# Fitting a nanobody to a DUF503 protein

How do you grip a surface where oily and charged side chains sit shoulder to shoulder? Covering the oily ones is favorable, but burying a charge without a partner is costly. That was the problem posed by our target, a DUF503 domain-containing protein from Actinomycetota. The structures and effects I describe are model predictions, with no experiment behind them.

The target sequence: MFIGVARYEIFIPASGSLKDKRQVLRAISSAVRNKFNVAIAEVDYQDLWQRAAFGVSCVAESGGHCRRVLQEVEKAIARSSLDGAEIVGRSIEVLSFEDLEP

The starting nanobody: QVQLVESGGGLVQPGGSLRLSCVDSRSILSSYINNWYRQAPGKERELVAALSPRGNTAYADSVKGRFTISRDNAKNTVYLQMRDLKPEDTAVYYCNLHIFGRGSGDPWGQGTQVTVSS

Co-folded model of the target and the binder:
């Protein structure tokens, strides 16, 4: 069993406030949850309005499957219908369940 | 270690213009979010403008339409063009790069003073 985790750092163009940011993040999160069987949450920069970090996780039978899902999530974030997000950093890890055992 | 040096501050009358410059010694501006912050006496440091690697911009509501952030990659320089300056724009202006994800250890310049008074 494999676990895929990703951290996506994004820049939010035309944002000038935390209110603007919340609208963009809500749209991105909804689009991702509607298309993919993944967990997604804002994990950093909650006090900043020009950027955010999303954490995303998935489970699959193979590491290759986890990577493909996370790559498609990345594309969905970049193609947000709000023209909202530029990905400025990414970190992707794929872990076997055996690597998590003592 | 990245070193950032700001310049272009000074004394200007209300309605005037200034262009701030920030030079990066390591030529990494195009890889990270470039930010301008300001801090007025007795106030917290606030974000004024940001520029992404792809050239997308974001501005604080208080400066939209008056300030423009840009970058010249050949000169390793990010600029803040300030127009229609007001007394409330008086502050020390700092440039910053978002490199380390959590903000810890992100490089900052030493600041340049902008004073807007008649």
């Amino acid at each position: 069993m494999f676990i895929g985790v990703a951290r996506y750092e994004i820049f939010i163009p035309a944002s000038g406030s935390l209110k603007d940011k919340r609208q963009v993040l809500r749209a991105i999160s909804s689009a991702v949850r509607n298309k993919f069987n993944v967990a997604i949450a804002e994990v950093d920069y909650q006090d900043l309005w020009q950027r955010a970090a999303f954490g995303v996780s998935c489970v699959a039978e193979s590491g290759g499957h986890c990577r493909r899902v996370l790559q498609e999530v990345e594309k969905a974030i970049a193609r947000s219908s709000l023209d909202g997000a530029e990905i400025v950093g990414r970190s992707i890890e794929v872990l076997s369940f055996e690597d998590l055992e003592p | 270690q990245v070193q950032l040096v700001e310049s272009g501050g000074g004394l200007v009358q209300p309605g005037g213009s200034l262009r701030l410059s920030c030079v990066d010694s390591r030529s990494i501006l195009s890889s990270y979010i470039n930010n301008w912050y300001r801090q007025a006496p007795g106030k917290e440091r606030e974000l004024v403008a940001a520029l992404s690697p792809r050239g997308n911009t974001a501005y604080a509501d208080s400066v939209k339409g008056r300030f423009t952030i840009s970058r010249d990659n050949a000169k390793n320089t990010v600029y803040l063009q300030m127009r229609d300056l007001k007394p409330e724009d008086t502050a020390v202006y700092y440039c910053n790069l978002h490199i380390f994800g959590r903000g810890s250890g992100d490089p900052w310049g030493q600041g340049t003073q902008v004073t807007v008074s008649s």

Numbering runs sequentially along each chain, without an antibody scheme. The target's strands presented hydrophobic Phe11 and Val88 among Glu9, Arg51 and Glu86, with loops alongside. Our binder began with Ile33 of CDR1 against the hydrophobic pair, CDR2 reaching Phe11 and Glu86, and His98 of CDR3 hydrogen-bonded to target Glu9, Tyr45 and Arg51. Each trial made substitutions in the running best, initially this nanobody.

## 1. Binder positions 51, 54 and 59

With Leu51→Phe + Arg54→Glu + Tyr59→Ala, all in CDR2, predicted binding deteriorated sharply. No reliable complex emerged. Arg54 had formed a salt bridge with target Glu86, so glutamate there may have brought like charges together. Leu51 and Tyr59 had only grazed the target, but I can't clear their replacements.

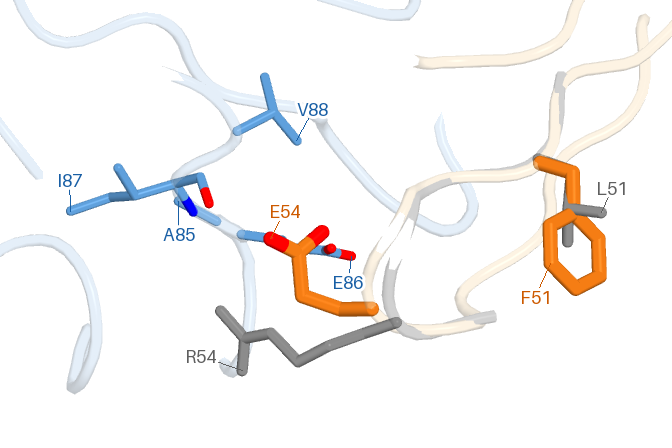
Arg54→Glu and Leu51→Phe laid onto the earlier pose near target Glu86 and Val88, with old side chains gray, new ones orange and target residues blue. Each close-up shows one of several predicted models, with close polar atoms joined by dashes; the description keeps to bonds found in a majority of the models.

## 2. Binder positions 51, 57 and 59

For Leu51→Val + Thr57→Arg + Tyr59→Phe, predicted binding roughly held. Arg57 lost threonine's backbone hydrogen bond to target Ala14, and binder Ala50 left target Gln50. Val51 made no lasting contact, while Phe59 stayed peripheral. These losses were apparently tolerable, but the starting design stayed.

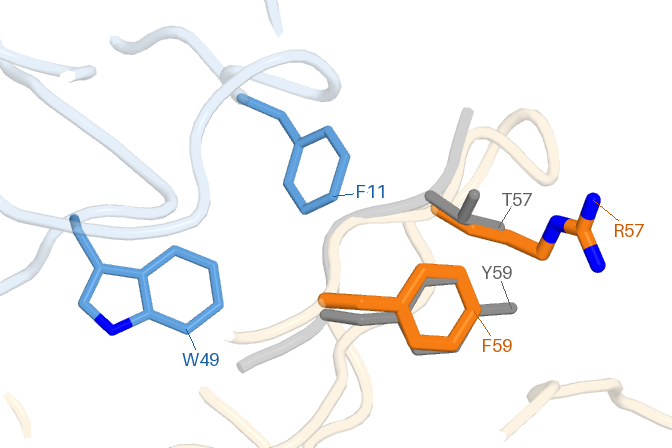
Thr57→Arg and Tyr59→Phe with target Phe11 and Trp49.

## 3. Binder positions 35 and 54

Introducing Asn35→His + Arg54→Lys greatly lowered predicted binding, leaving the binder's placement uncertain. Asn35 in CDR1 had hydrogen-bonded to target Gln50, a geometry that a histidine ring might not reproduce. Lysine preserved the charge facing target Glu86, yet either change could have been responsible.

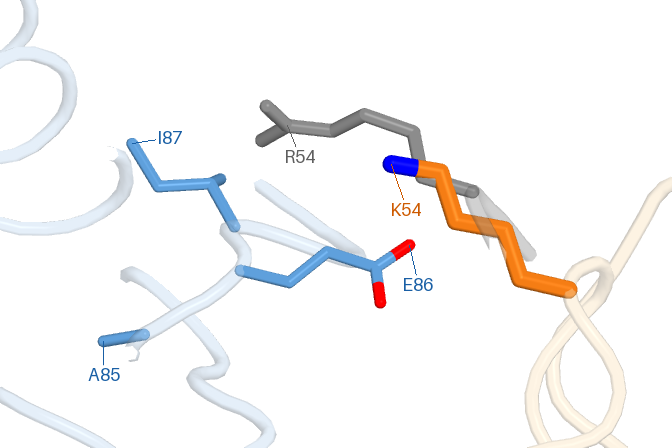
Arg54→Lys with target Ala85, Glu86 and Ile87.

## 4. Binder positions 59 and 100

Once Tyr59→Ser + Phe100→Pro was made, binding was expected to be better, and this became the running best. Ser59 remained marginal. In CDR3, Phe100 had lacked a steady contact, whereas proline brushed target Glu9 and Val88. Binder Asp61, in the framework, gained a backbone hydrogen bond to target Gly16. Proline may have steadied the loop, though its effect wasn't isolated.

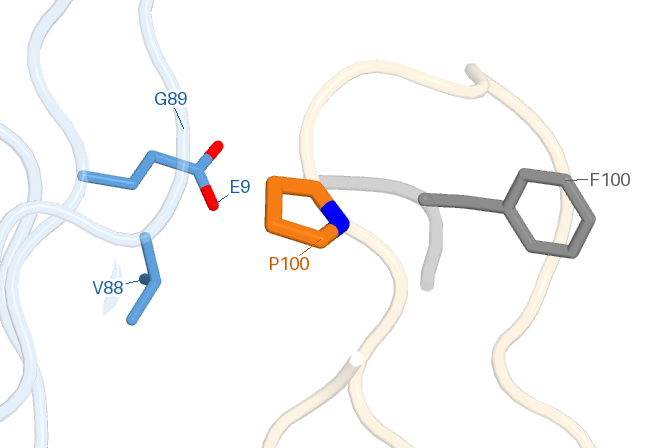
Phe100→Pro near target Glu9, Val88 and Gly89, with the old binder laid onto the new pose.

## 5. Binder positions 52 and 59

As I read the prediction, Ser52→Trp + Ser59→Tyr was a heavy loss for binding. No convincing pose survived. Tyr59 had been accommodated at the start, so I suspect the tryptophan. Ser52 had nestled against target Phe11 while hydrogen-bonding to Glu86, and an indole probably could not fit there.

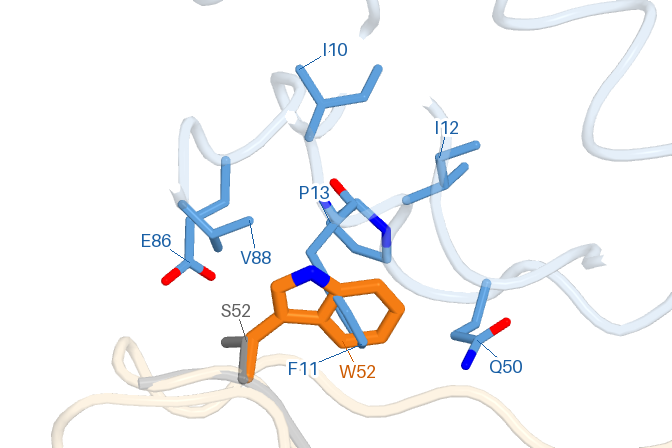
Ser52→Trp laid onto the earlier pose among target Phe11, Pro13 and Glu86.

## 6. Binder positions 33 and 100

After Ile33→Val + Pro100→Phe, predicted binding deteriorated. Valine, a carbon shorter, retained target Phe11 and Val88 but no longer reached Arg51. Phe100 settled against target Gly89. Elsewhere, binder Asn35 and Asp61 lost their hydrogen bonds, and Pro53 left target Val88, suggesting a loosening across the interface.

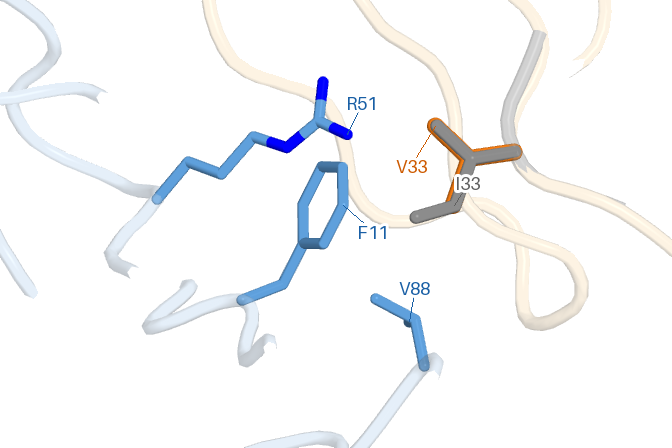
Ile33→Val beside target Phe11, Arg51 and Val88, with the old binder laid onto the new pose.

## 7. Binder positions 32 and 98

For Tyr32→Asn + His98→Ser, predicted binding improved, giving a new running best. Neither residue at 32, in CDR1, held a steady contact. Serine kept histidine's hydrogen bond and packing with target Arg51 but gave up Glu9 and Tyr45. Perhaps a smaller residue let CDR3 settle; the contacts alone don't explain the gain.

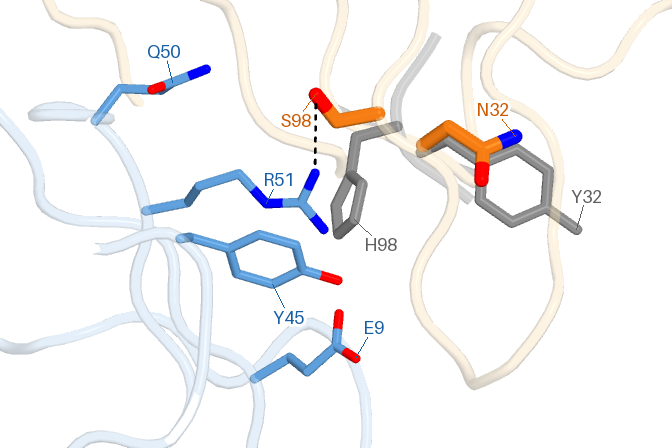
His98→Ser and Tyr32→Asn with target Glu9, Tyr45 and Arg51.

## 8. Binder positions 52 and 53

Introducing Ser52→Gly + Pro53→Val cut predicted binding severely, with no dependable pose. Glycine removed the hydroxyl that had bonded to target Glu86, and valine replaced the ring resting on target Val88. Both changes could also have made CDR2 floppier.

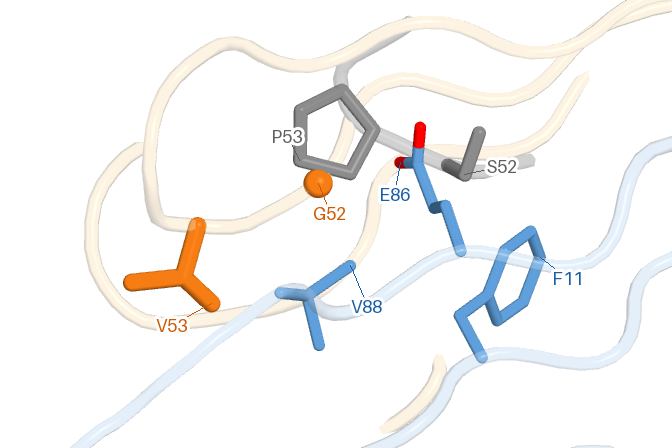
Ser52→Gly and Pro53→Val with target Phe11, Glu86 and Val88.

## 9. Binder positions 33, 54 and 98

With Ile33→Tyr + Arg54→His + Ser98→Gly, binding was expected to be much poorer, and the arrangement was unresolved. Tyrosine may have crowded isoleucine's niche among target Phe11, Arg51 and Val88. But Gly98 also removed a hydroxyl beside target Arg51, and His54 altered a neighbor of target Glu86.

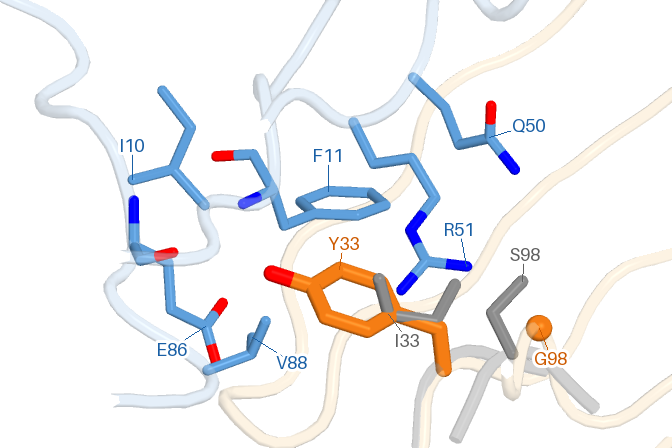
Ile33→Tyr and Ser98→Gly laid onto the earlier pose near target Phe11, Arg51 and Val88.

## 10. Binder positions 54, 99 and 100

To my eye, Arg54→His + Ile99→Gln + Pro100→Glu was a large predicted loss. The model found no trustworthy complex. Pro100 had been lying against target Val88, and glutamate would bring charge to that oily spot, near acidic Glu9. Ile99 had only skimmed target Arg51. His54, shared with the previous trial, was another suspect.

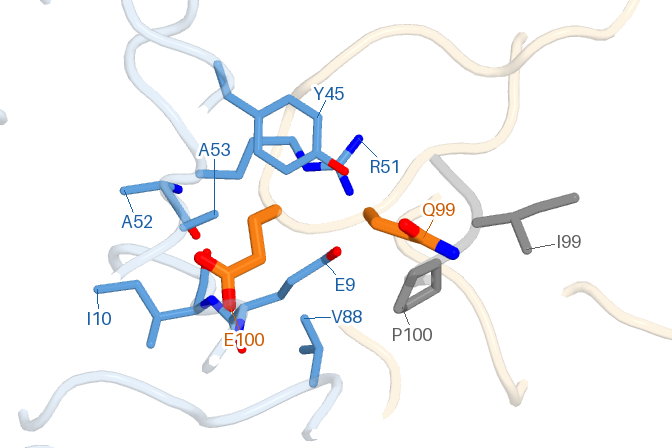
Pro100→Glu and Ile99→Gln laid onto the earlier pose near target Glu9, Arg51 and Val88.

## 11. Binder positions 51 and 59

Under Leu51→Ile + Ser59→Asn, predicted binding persisted essentially unchanged, and the running best stood. Position 51 still grazed target Phe11, and 59 the target's Ser15, Gly16 and Trp49, although binder Lys64 lost a hydrogen bond to the backbone of target Ala14. Conservative changes at these fringes seemed to matter little.

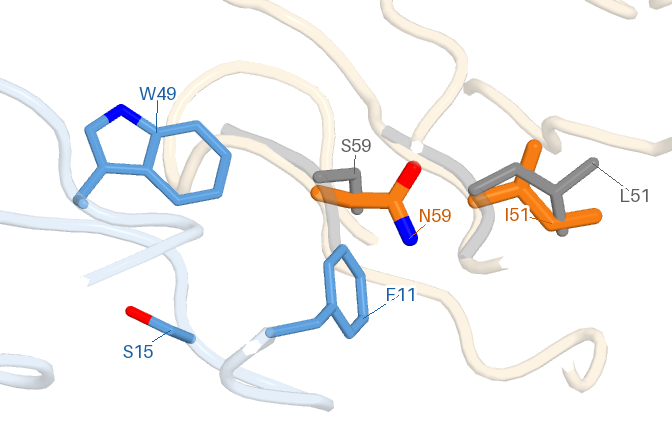
Ser59→Asn and Leu51→Ile with target Phe11, Ser15 and Trp49.

## 12. Binder positions 33, 51 and 53

For Ile33→Leu + Leu51→Phe + Pro53→Ala, predicted binding worsened drastically, without a credible pose. Everything stayed hydrophobic, so shape was the likelier problem. Leucine branches differently from the isoleucine that had met target Phe11, alanine lacks the ring that had met target Val88, and Phe51 added bulk within CDR2.

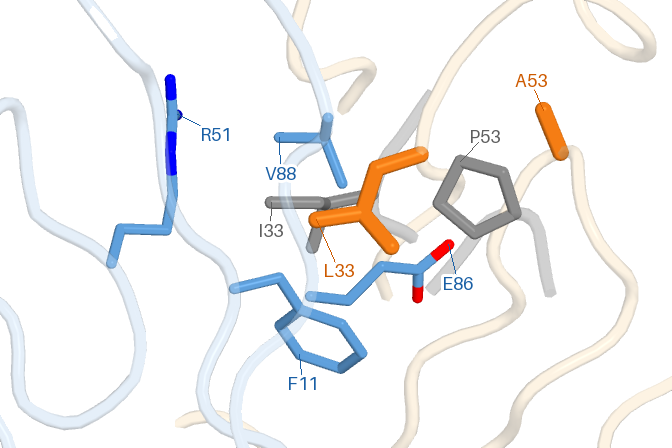
Ile33→Leu and Pro53→Ala with target Phe11, Arg51 and Val88.

## 13. Binder positions 33 and 100

Introducing Ile33→Trp + Pro100→Tyr lowered predicted binding steeply, and docking became uncertain. Both original residues had leaned on target Val88. Large aromatic rings might have propped the surfaces apart, although even smaller or equal-sized replacements at 33 had accompanied losses.

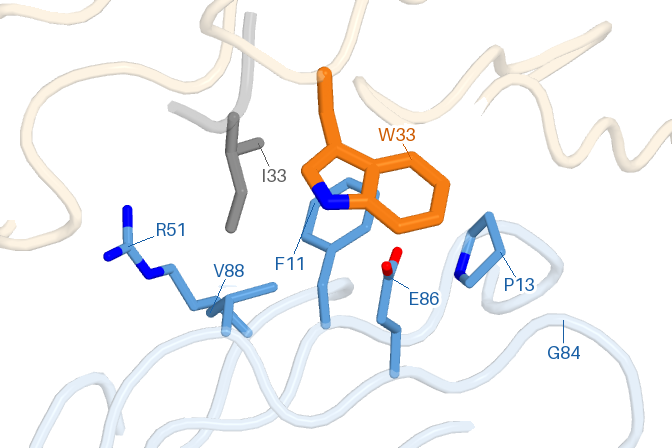
Ile33→Trp with target Phe11, Arg51, Glu86 and Val88.

## 14. Binder positions 59, 98 and 100

With Ser59→Tyr + Ser98→Phe + Pro100→Phe, binding was expected to be far poorer. Here there was a pose to inspect. Tyr59 stayed peripheral, Phe98 spread over target Leu48, Gln50 and Arg51, and Phe100 over target Glu9, Gly89 and Arg90. But the hydrogen bonds from binder 98 to target Arg51 and binder Gly101 to target Glu9 vanished, as did Pro53's contact with target Val88. Broader contact apparently couldn't replace specific pairing.

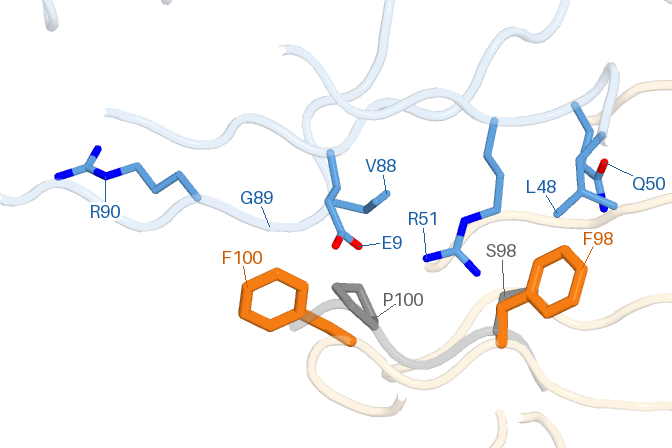
Pro100→Phe and Ser98→Phe with target Glu9, Leu48, Arg51 and Arg90.

## 15. Binder positions 54, 57 and 102

I would call Arg54→Ala + Thr57→Trp + Arg102→Pro a predicted gain for binding, and it became the running best. Arg54's salt bridge had already disappeared, and alanine preserved its packing and backbone hydrogen bond with target Glu86. Trp57 likewise kept the backbone bond to target Ala14, which binder Ala58 now touched. In CDR3, Pro102 met target Arg7 where arginine had made no steady contact, though Pro100 left target Val88. Removing a positive charge near Arg7 may have helped, but the credit can't be divided.

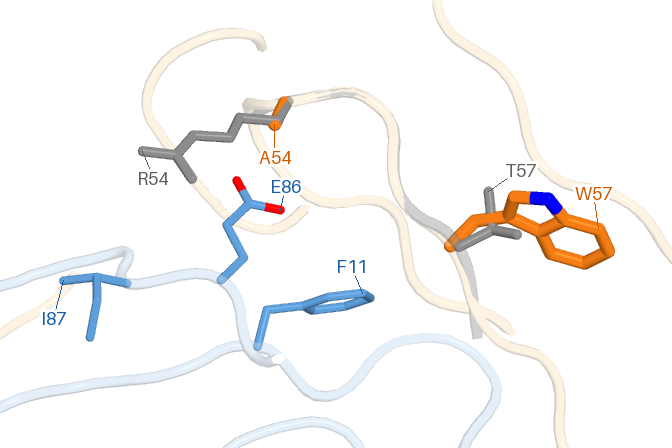
Thr57→Trp and Arg54→Ala with target Phe11, Glu86 and Ile87.

## 16. Binder positions 51 and 53

Following Leu51→Asp + Pro53→Ile, predicted binding deteriorated badly, leaving no clear pose. Leu51 had scarcely reached target Phe11, but may have supported CDR2 from within, a poor job for a charged residue. Isoleucine could still offer target Val88 a greasy surface, though without proline's backbone constraint.

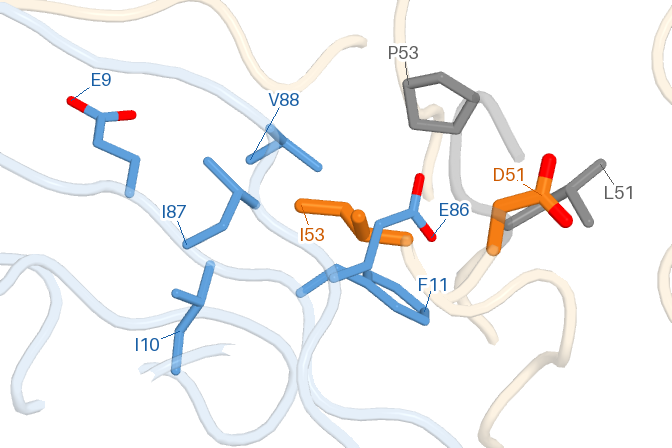
Pro53→Ile and Leu51→Asp laid onto the earlier pose near target Phe11, Glu86 and Val88.

## 17. Binder positions 54, 58 and 101

For Ala54→Thr + Ala58→Leu + Gly101→Lys, predicted binding worsened greatly, and no placement was convincing. Each enlarged a small residue at the interface. Ala54 had adjoined target Glu86, Ala58 target Ala14, and Gly101's backbone had bonded to target Glu9 and Tyr45. Crowding at 58 or lost backbone freedom at 101 seemed plausible.

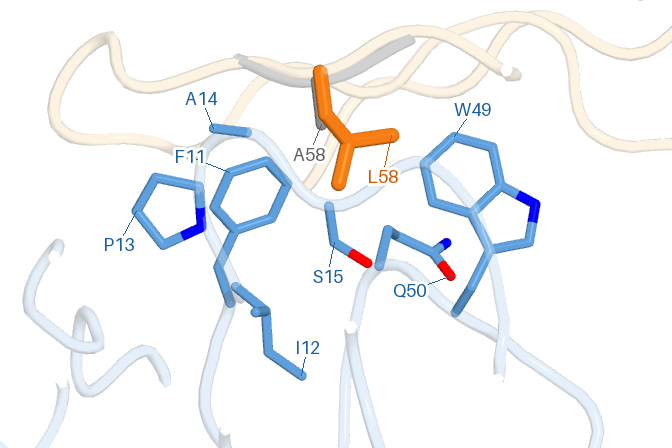
Ala58→Leu laid onto the earlier pose near target Phe11, Ala14 and Trp49.

## 18. Binder positions 53 and 54

Introducing Pro53→Leu + Ala54→Gly sharply reduced predicted binding. Again the complex was ill defined. Glycine could in principle keep the backbone bond to target Glu86, but exchanging proline beside target Val88 as well may have left this turn too flexible.

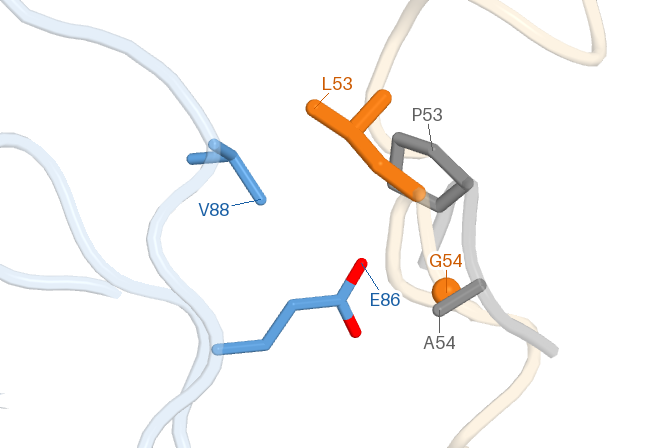
Pro53→Leu and Ala54→Gly laid onto the earlier pose beside target Glu86 and Val88.

## 19. Binder positions 56, 59 and 98

With Asn56→Asp + Ser59→Leu + Ser98→Asp, binding was expected to be much poorer, with no secure pose. Asn56 had lain against target Phe11 and Pro13 while hydrogen-bonding to Glu86; aspartate would replace that donor with a repelling charge. Asp98 might have paired with target Arg51, but nothing showed that it did. Position 59 had been peripheral.

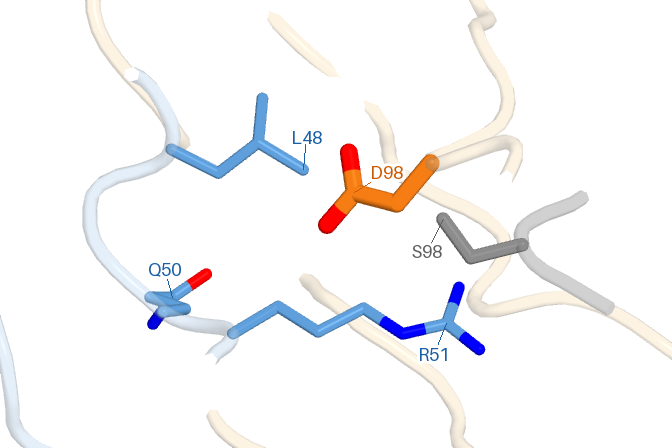
Ser98→Asp with target Leu48, Gln50 and Arg51.

## What this target wants

The overall best came from trial 15 and carried Tyr32→Asn + Arg54→Ala + Thr57→Trp + Tyr59→Ser + His98→Ser + Phe100→Pro + Arg102→Pro. It was predicted to bind far better than the start, with moderate confidence in its interface.

Its sequence: QVQLVESGGGLVQPGGSLRLSCVDSRSILSSNINNWYRQAPGKERELVAALSPAGNWASADSVKGRFTISRDNAKNTVYLQMRDLKPEDTAVYYCNLSIPGPGSGDPWGQGTQVTVSS

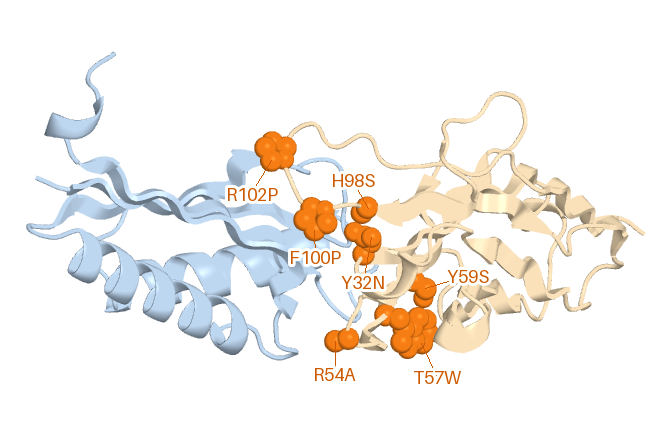
The whole final complex, with the target pale blue, the binder pale orange and side chains that differ from the start as orange spheres.

Remember that substitutions always came in groups, so single-position preferences are inferences. The predictions favored compact cover for target Phe11 and Val88, from binder Ile33, Ala50 and Pro53. They favored small, neutral hydrogen-bonding partners: Ser52 and Asn56 for target Glu86, Asn35 for target Gln50, and Ser98 for target Arg51. Binder 54, 57, 61 and 101 bonded through their backbones, and no salt bridge was needed at 54. Framework Leu47 and Ala60 covered target Trp49, while prolines suited CDR3 at 100 and 102.

The predictions disfavored designs with aromatic bulk at binder 33, 51, 52 or 100, phenylalanine at 98, or acids near the target's glutamates. Binder 51 tolerated aliphatic alternatives and 59 several side chains, but every design that replaced Ile33 or Pro53 fared worse.